The target is a FIMAH domain-containing protein from Acrocarpospora corrugata, possibly a single domain of it: MQTVQTVKFSLWTSTDEISALIDRFKAERKLTPAAAVKLQVRSARVMVSEDKGRERDKKKIVKKLERFVEAVNDPKIVSDAQIKATLLRDANALIVENGGTPEN

The starting binder is a nanobody: QVQLQESGGGLVQAGGSLRLSCAASGSTSDIYSYGWYRQAPGKQRELLASIRRGGRTYYADSVKDRFTISRDNAKNTVYLQINSLKPEDTAVYYCNSIVFISATTVVIYWGQGTQVTVSS

A model of the two together, with the target as the first chain:
């Protein structure tokens, strides 16, 4: 008899954690100060939409997260593949949470 | 410009409590959010809690049952109540603030930190 147990992975994140990650990567010199500012302003704009707290604002949240993802995918902003994967993972988790389609 | 000064750290026995303060001065009306972080020797700085202008709070899972962030807008001060302290909570505690200086630019300001040491 074979017992199969599904392992569930829970990715708990928030836009506040993404902002903290950007600061960490800047402190480690894996992002330039200019790149960190470009990412931080986009994460802060997501926070502004989250604070409105209405269901109809979820489309705005997703659009602002997609603009964050566009910046992460720009090699002039994020050149390190591990940093890119980390930021995309967290941003896409928030996109899914808000009803959007994740991007690679 | 915003300046941040932490206080309230010190030496405390395990199981004890401290209230940390982060006093903001300067252009404080432009502050969008405050955050509390800590960094132990040899470890990365980690986010513990944040509070946004509108009152929304965030807590890291590791501390959400023991730590409480609050704000006194009249004093431009943010607090972190840290309860049931453990030796692994020993670290320098920092506050920061996120400030929109334009629609397309933010600046993040950091305090100098306050040491919390928890003896067993």
């Amino acid at each position: 008899m074979q017992t199969v147990q599904t392992v569930k992975f829970s990715l708990w994140t928030s836009t506040d954690e993404i902002s903290a990650l950007i600061d960490r990567f800047k402190a480690e010199r894996k992002l330039t100060p200019a790149a960190a500012v470009k990412l931080q302003v986009r994460s802060a704009r997501v926070m502004v939409s989250e604070d409105k707290g209405r269901e109809r604002d979820k489309k705005k949240i997703v659009k602002k997260l997609e603009r964050f993802v566009e910046a992460v995918n720009d090699p002039k902003i994020v050149s390190d593949a591990q940093i890119k994967a980390t930021l995309l993972r967290d941003a896409n988790a928030l996109i899914v949470e808000n009803g959007g389609t994740p991007e690679n | 410009q915003v300046q941040l000064q932490e206080s309230g750290g010190g030496l405390v026995q395990a199981g004890g409590s401290l209230r940390l303060s982060c006093a903001a001065s300067g252009s404080t009306s432009d502050i969008y959010s405050y955050g509390w972080y800590r960094q132990a020797p040899g470890k990365q700085r980690e986010l513990l809690a944040s509070i946004r202008r509108g009152g929304r709070t965030y807590y890291a899972d590791s501390v959400k049952d023991r730590f409480t962030i609050s704000r006194d807008n009249a004093k431009n001060t943010v607090y972190l109540q840290i309860n049931s302290l453990k030796p692994e909570d020993t670290a320098v505690y920092y506050c920061n603030s996120i400030v929109f200086i334009s629609a397309t630019t933010v600046v993040i300001y950091w305090g100098q930190g306050t040491q919390v040491t928890v003896s067993s």

The site is mostly helical. One target stretch presents the acidic Asp16, Glu17 and Asp23, while another runs from Val37 past Ala44, Arg45, Met47 and Val48 to the acidic Glu50 and Asp51. The nanobody meets them with its framework and its three binding loops, CDR1 to CDR3. Numbering is sequential along each chain, with no antibody scheme.

All structures and binding outcomes here are computed, not measured. Each variant is made from, and compared with, the best design so far, called the parent sequence.

## Position 54

The first variant has serine in place of Gly54, a CDR2 residue with no steady target contact. Predicted binding roughly holds. Ser54 touches and hydrogen-bonds to target Asp51, but an added contact need not bring a net gain. Glycine stays.

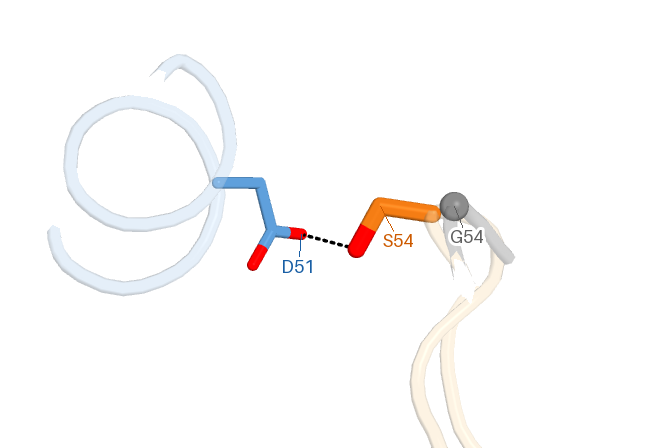
Serine in place of Gly54 beside target Asp51, with the old residue gray, the new one orange and the target blue. Throughout, dashed lines are the polar contacts of just the one model drawn; only those that persist from model to model count as bonds in the text.

## Position 56

Next comes glycine in place of Arg56, which lies against target Glu50 and hydrogen-bonds to its backbone. Relative to the parent sequence, this variant probably binds far worse. No reliable bound arrangement emerges. Losing the side chain may remove support at Glu50, and glycine may also loosen CDR2.

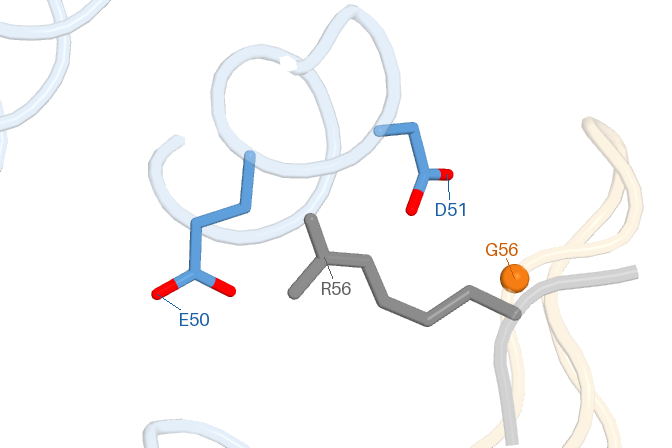
Glycine in place of Arg56, with target Glu50 and Asp51.

## Position 52

This variant puts proline in place of Arg52. The CDR2 arginine forms salt bridges with target Asp16, Glu50 and Asp51, rests against Met47 and hydrogen-bonds to its backbone. Calculations indicate that the mutation strongly disfavors complex formation. The binder cannot be placed with confidence, plausibly because nothing replaces the positive charge among those acids.

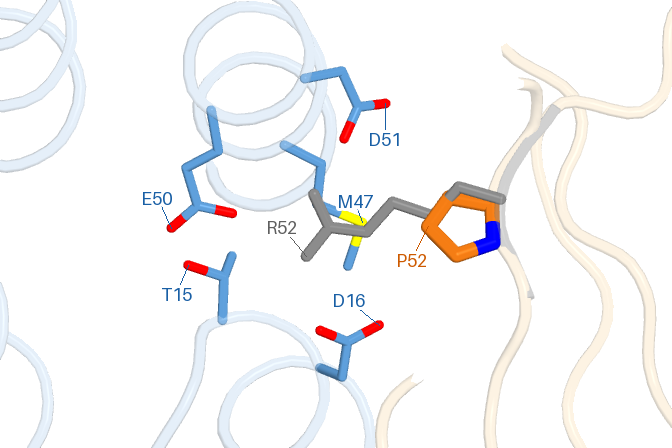
Proline in place of Arg52, overlaid on the parent's pose, with target Thr15, Asp16, Met47, Glu50 and Asp51.

## Positions 32, 52 and 108

Here the binder has arginine in place of Tyr32, methionine in place of Arg52 and leucine in place of Ile108. Tyr32 contacts target Met47, Val48 and Asp51, Arg52 bridges the acidic cluster, and Ile108 touches target Gln40. The predicted interface is likely far poorer than the parent's. Its geometry is uncertain. The lost charge at position 52 is a suspect, but the mutations cannot be separated.

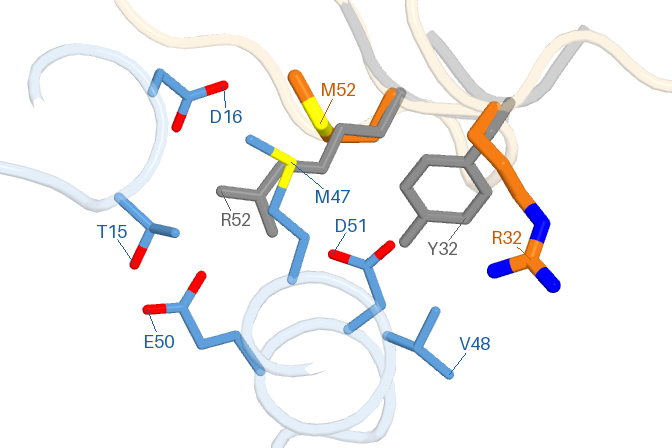
Methionine in place of Arg52 and arginine in place of Tyr32, overlaid on the parent's pose near target Asp16, Met47, Val48, Glu50 and Asp51.

## Position 52

Leucine in place of Arg52 puts a branched hydrocarbon where arginine pairs with target Asp16, Glu50 and Asp51. Predicted binding worsens sharply, leaving no dependable pose. Leucine lacks proline's backbone restrictions, so their shared result points toward the missing charge.

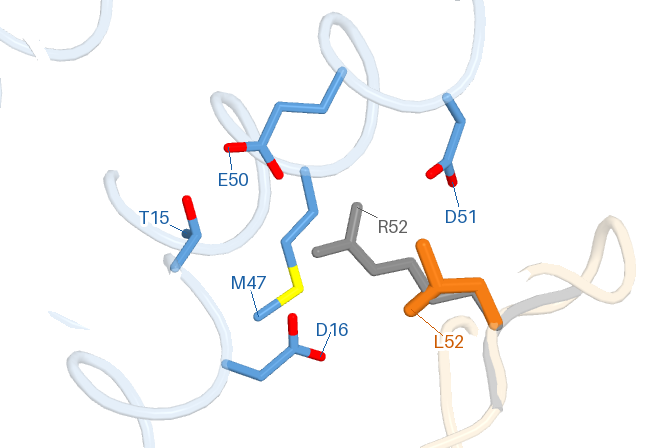
Leucine in place of Arg52, overlaid on the parent's pose near target Asp16, Met47, Glu50 and Asp51.

## Positions 58, 103 and 104

This variant combines threonine in place of Tyr58, proline in place of Ala103 and asparagine in place of Thr104. Tyr58 covers target Ser14, Asp16 and Glu17, hydrogen-bonding to the last. In CDR3, both old residues graze target Val41, and Ala103 also brushes target Arg45. The variant probably binds far worse than the parent sequence. No trustworthy complex is predicted, which could reflect the lost ring, an altered CDR3 or both.

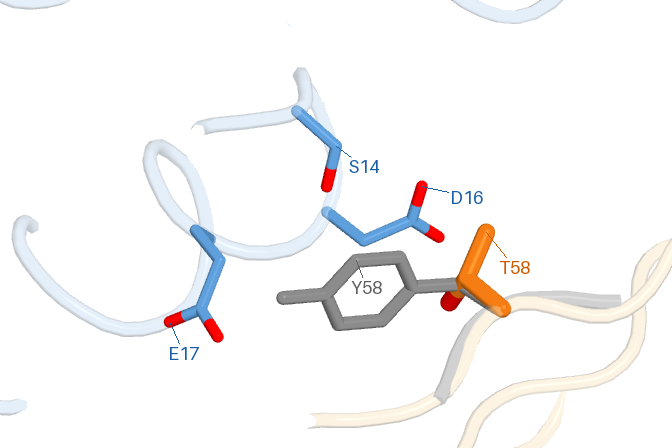
Threonine in place of Tyr58, overlaid on the parent's pose, with target Ser14, Asp16 and Glu17.

## Position 103

Glutamate in place of Ala103 changes a residue that only skims target Val41 and Arg45. Calculations indicate that this favors complex formation. Glu103 hydrogen-bonds through its own backbone to target Arg45. No salt bridge appears, although a negative charge may suit the arginine's surroundings. Glu103 joins the parent sequence.

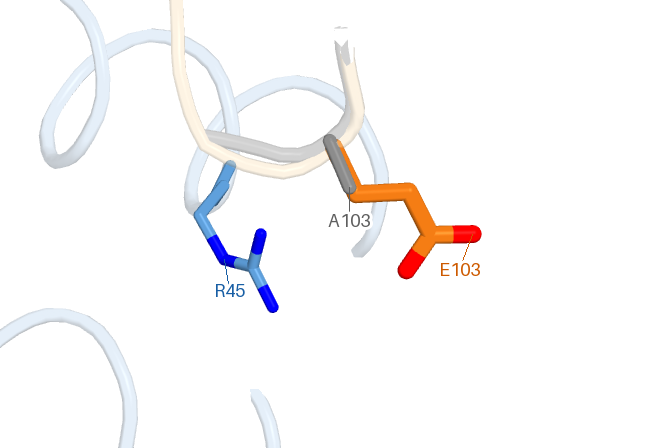
Glutamate in place of Ala103, with target Arg45.

## Positions 58, 103 and 106

The mutations are phenylalanine in place of Tyr58, tyrosine in place of Glu103 and proline in place of Val106. In this parent, Tyr58 also hydrogen-bonds to the backbone of target Trp12. Glu103 bonds to target Arg45, and Val106 sits against target Gln40 and Val41. The modelled interface is likely much weaker than the parent's. Its contacts are unresolved, though the missing hydroxyl, lost charge or constrained loop could each contribute.

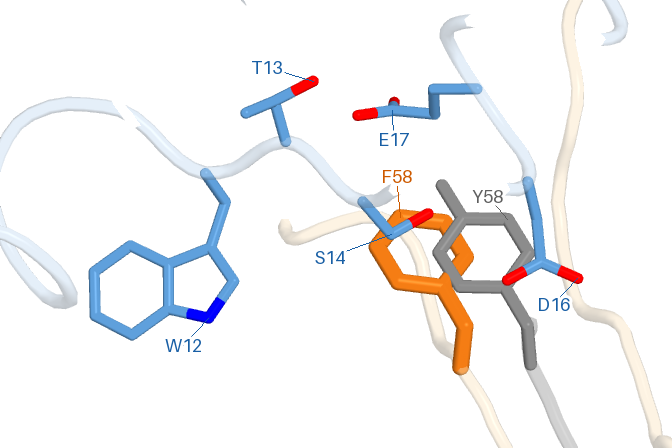
Phenylalanine in place of Tyr58, with target Trp12, Thr13, Ser14, Asp16 and Glu17.

## Position 105

Proline in place of Thr105 alters a CDR3 residue in faint contact with target Val37 and Val41. Predicted binding worsens. Pro105 settles against Val37, but binder Ile98, Glu103 and Ile108 lose their respective contacts with target Met47, Arg45 and Gln40. Proline's rigid ring may reshape the loop at its neighbors' expense.

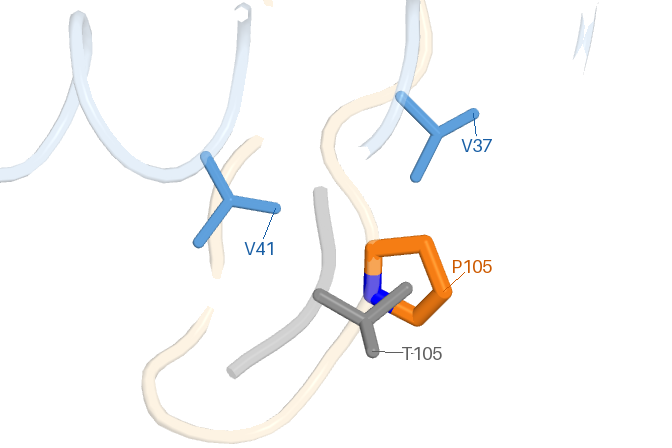
Proline in place of Thr105, with target Val37 and Val41.

## Positions 32, 52 and 100

This variant has phenylalanine in place of Tyr32, lysine in place of Arg52 and glutamate in place of Phe100. Tyr32 hydrogen-bonds to target Asp51 and the backbone of Met47 and Val48. Arg52 engages the acidic cluster, and Phe100 covers target Ala44 and Val48. The combination probably binds far worse than the parent sequence. It has no convincing pose. A charge against that nonpolar patch could be costly, but this variant does not isolate it.

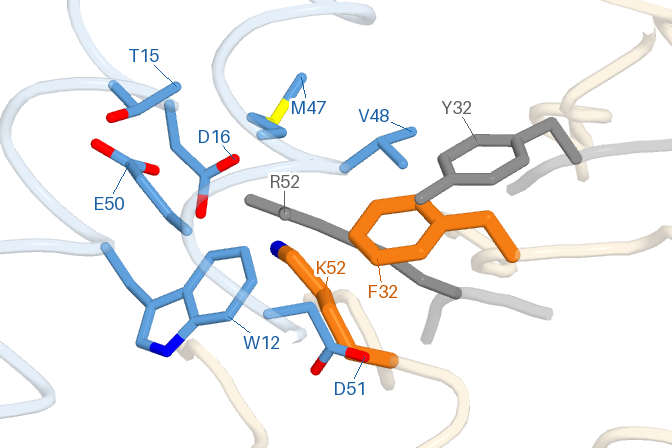
Lysine in place of Arg52 and phenylalanine in place of Tyr32, near target Asp16, Met47, Val48, Glu50 and Asp51.

## Position 58

Tryptophan in place of Tyr58 enlarges the residue that hydrogen-bonds to target Glu17 and the Trp12 backbone. Calculations indicate that this strongly disfavors the complex. Trp58 still lies over target Ser14, Asp16 and Glu17 but makes neither hydrogen bond. An aromatic ring alone appears insufficient, and tyrosine's hydroxyl and size may both matter.

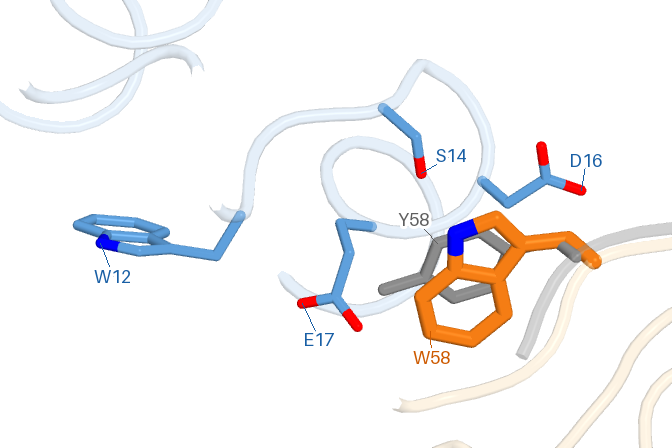
Tryptophan in place of Tyr58, with target Trp12, Ser14, Asp16 and Glu17.

## Position 98

Next is lysine in place of Ile98, a CDR3 residue resting on target Met47. The predicted interface is likely better than the parent's. Lys98 hydrogen-bonds to target Ser19 and forms a salt bridge with Asp23. Meanwhile, binder Tyr32 gains contact with target Ala44 but loses its packing against Val48 and its hydrogen bonds to Met47 and Asp51. Pairing lysine with an acidic surface seems to outweigh those losses, and Lys98 is carried forward.

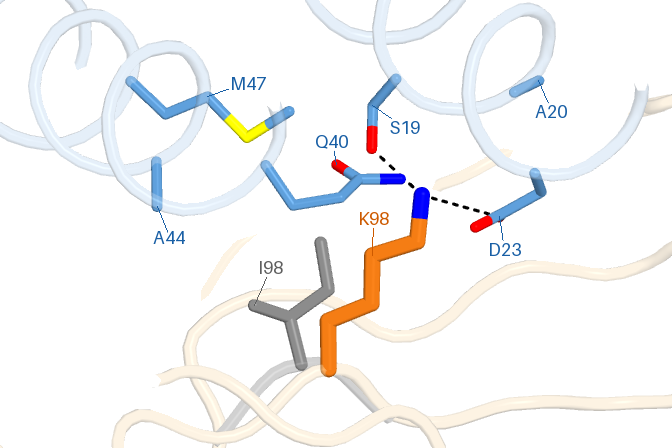
Lysine in place of Ile98, with target Ser19, Ala20, Asp23, Gln40, Ala44 and Met47.

## Positions 52, 58 and 103

Here the binder takes tyrosine in place of Arg52, glutamine in place of Tyr58 and aspartate in place of Glu103. On the target, the old residues contact the acidic cluster, the patch around Glu17, and Arg45, respectively. Predicted binding falls steeply, and the new contacts cannot be assigned. Removing both the charge at position 52 and the tyrosine at 58 is a plausible cause.

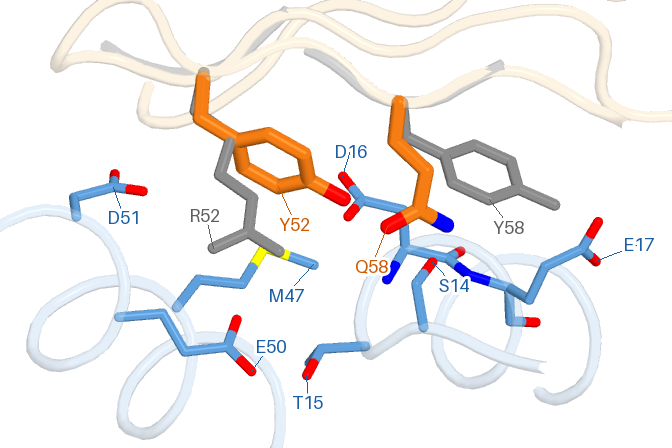
Tyrosine in place of Arg52 and glutamine in place of Tyr58, overlaid on the parent's pose near target Ser14, Asp16, Glu17, Met47, Glu50 and Asp51.

## Position 52

Lysine in place of Arg52 now comes alone, changing the partner of target Asp16, Glu50 and Asp51. This variant probably binds about as well as the parent sequence. Lys52 still touches Met47 and Asp51 but forms a salt bridge only with Asp16. The backbones of binder Gly54 and Arg56 gain hydrogen bonds to target Asp51, while Lys98 loses its bridge to target Asp23 and Ile108 leaves target Gln40. Positive charge seems to matter more here than arginine's exact shape. The parent keeps Arg52.

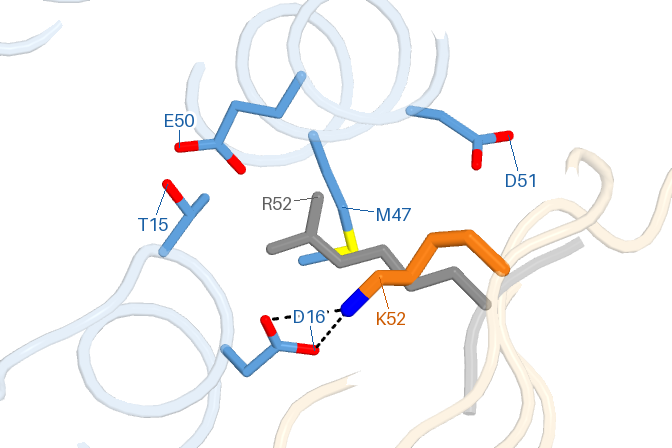
Lysine in place of Arg52, with target Thr15, Asp16, Met47, Glu50 and Asp51.

## Position 50

This variant carries tyrosine in place of binder Ser50, which hydrogen-bonds to target Asp16. Calculations indicate that the complex is strongly disfavored. No reliable pose is found, perhaps because a bulky ring cannot fit where the small serine reaches its partner.

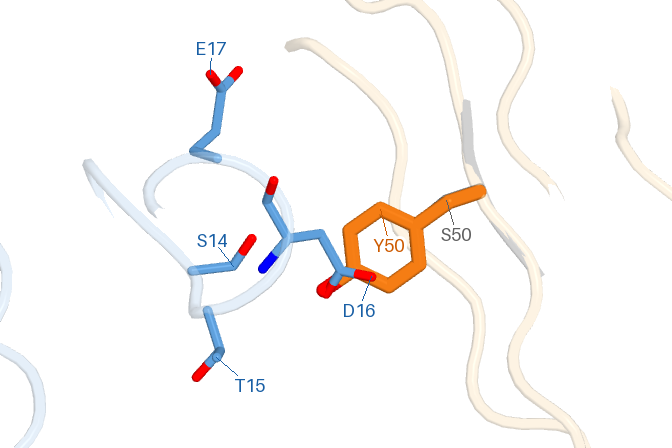
Tyrosine in place of Ser50, overlaid on the parent's pose, with target Ser14, Thr15, Asp16 and Glu17.

## Positions 56, 58 and 100

The mutations are asparagine in place of Arg56, threonine in place of Tyr58 and isoleucine in place of Phe100. On the target, the old residues meet the Glu50 backbone, the patch around Glu17, and Ala44 with Val48, respectively. The computed interface is likely far worse than the parent's. Asn56 hydrogen-bonds to target Asp51 and Thr58 to target Asp16, against which binder Ser50 now also presses. Ile100 reaches only Ala44. The smaller side chains probably cover too little of the site, though their separate effects are unknown.

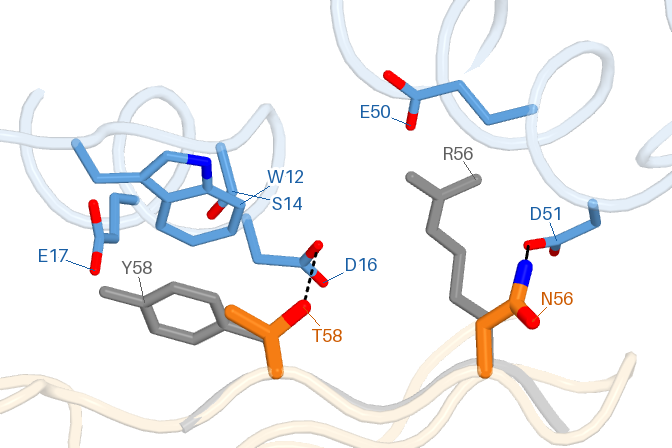
Threonine in place of Tyr58 and asparagine in place of Arg56, near target Ser14, Asp16, Glu17, Glu50 and Asp51.

## Positions 33, 104 and 108

This variant has isoleucine in place of Ser33, aspartate in place of Thr104 and threonine in place of Ile108. Ser33 has no steady partner, Thr104 grazes target Val37, Val41 and Arg45, and Ile108 leans on target Gln40. Predicted binding improves.

Ile33 rests against target Met47, Asp104 forms a salt bridge with target Arg45, and Thr108 just brushes target Asp23. Binder Tyr37 regains contact with target Ala20, while Lys98 loses its bond to target Ser19. The nonpolar contact and the charge pair may both help, but neither is tested alone. All three mutations enter the parent sequence.

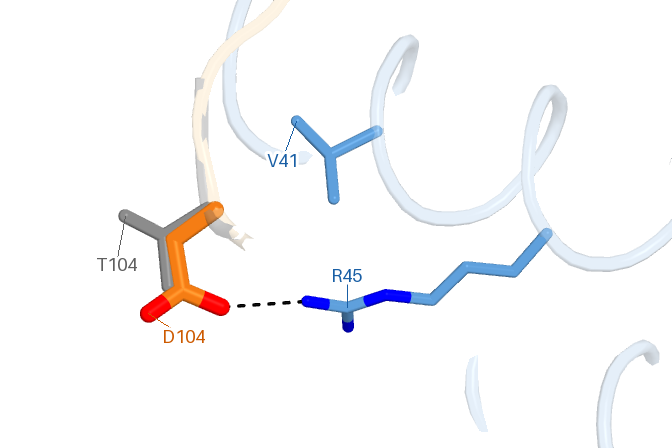
Aspartate in place of Thr104, with target Val41 and Arg45.

## Position 105

Methionine in place of Thr105 lengthens a side chain that lightly touches target Val37 and Val41. Relative to the parent sequence, it probably binds about the same. Met105 lies against Val37, as proline does, suggesting that this contact adds little and that proline's penalty comes from its backbone constraint. Threonine stays.

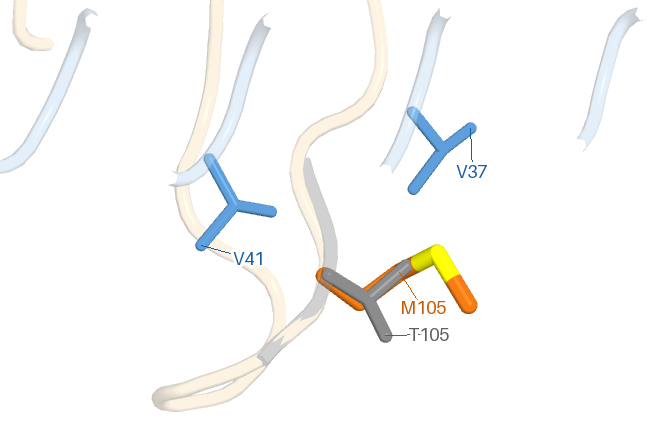
Methionine in place of Thr105, with target Val37 and Val41.

## What the target asks of a binder

The best design overall is: QVQLQESGGGLVQAGGSLRLSCAASGSTSDIYIYGWYRQAPGKQRELLASIRRGGRTYYADSVKDRFTISRDNAKNTVYLQINSLKPEDTAVYYCNSKVFISEDTVVTYWGQGTQVTVSS

It carries Ile33, Lys98, Glu103, Asp104 and Thr108. Its interface is modelled with confidence, and it is predicted to bind far better than the starting nanobody.

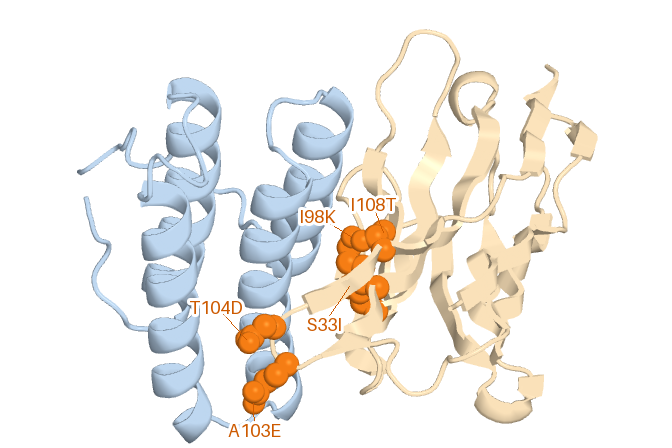
The whole final complex, with the target pale blue, the binder pale orange and the side chains that differ from the start as orange spheres.

The predictions favor a CDR2 matched to the target's acids. Binder position 52 appears to need a positive side chain, either arginine or, in the one parent where it is tried alone, lysine. They also favor keeping Tyr58 over target Ser14, Asp16 and Glu17, the small Ser50 beside target Asp16, and Arg56 at the backbone of target Glu50.

In CDR3, the favored charges complement their surroundings, with lysine at position 98 facing target Asp23 and acidic residues at 103 and 104 near target Arg45. Binder Tyr32, Ile33 and Phe100 cover the target's nonpolar Ala44, Met47 and Val48, while Val106 meets target Gln40 and Val41. Support for these four residues and for Asp104 comes only from contacts and combined mutations. The binder's framework residues Tyr37, Gln44 and Leu47 add contacts whose importance is untested.

The predictions argue against an uncharged residue at binder position 52, a bulky ring at 50, glycine at 56, tryptophan at 58 and proline at 105. Extra contacts at 54 and 105 bring no clear predicted gain, so preserving the CDR2 contacts and matching charges in CDR3 look more useful than simply touching more of the target.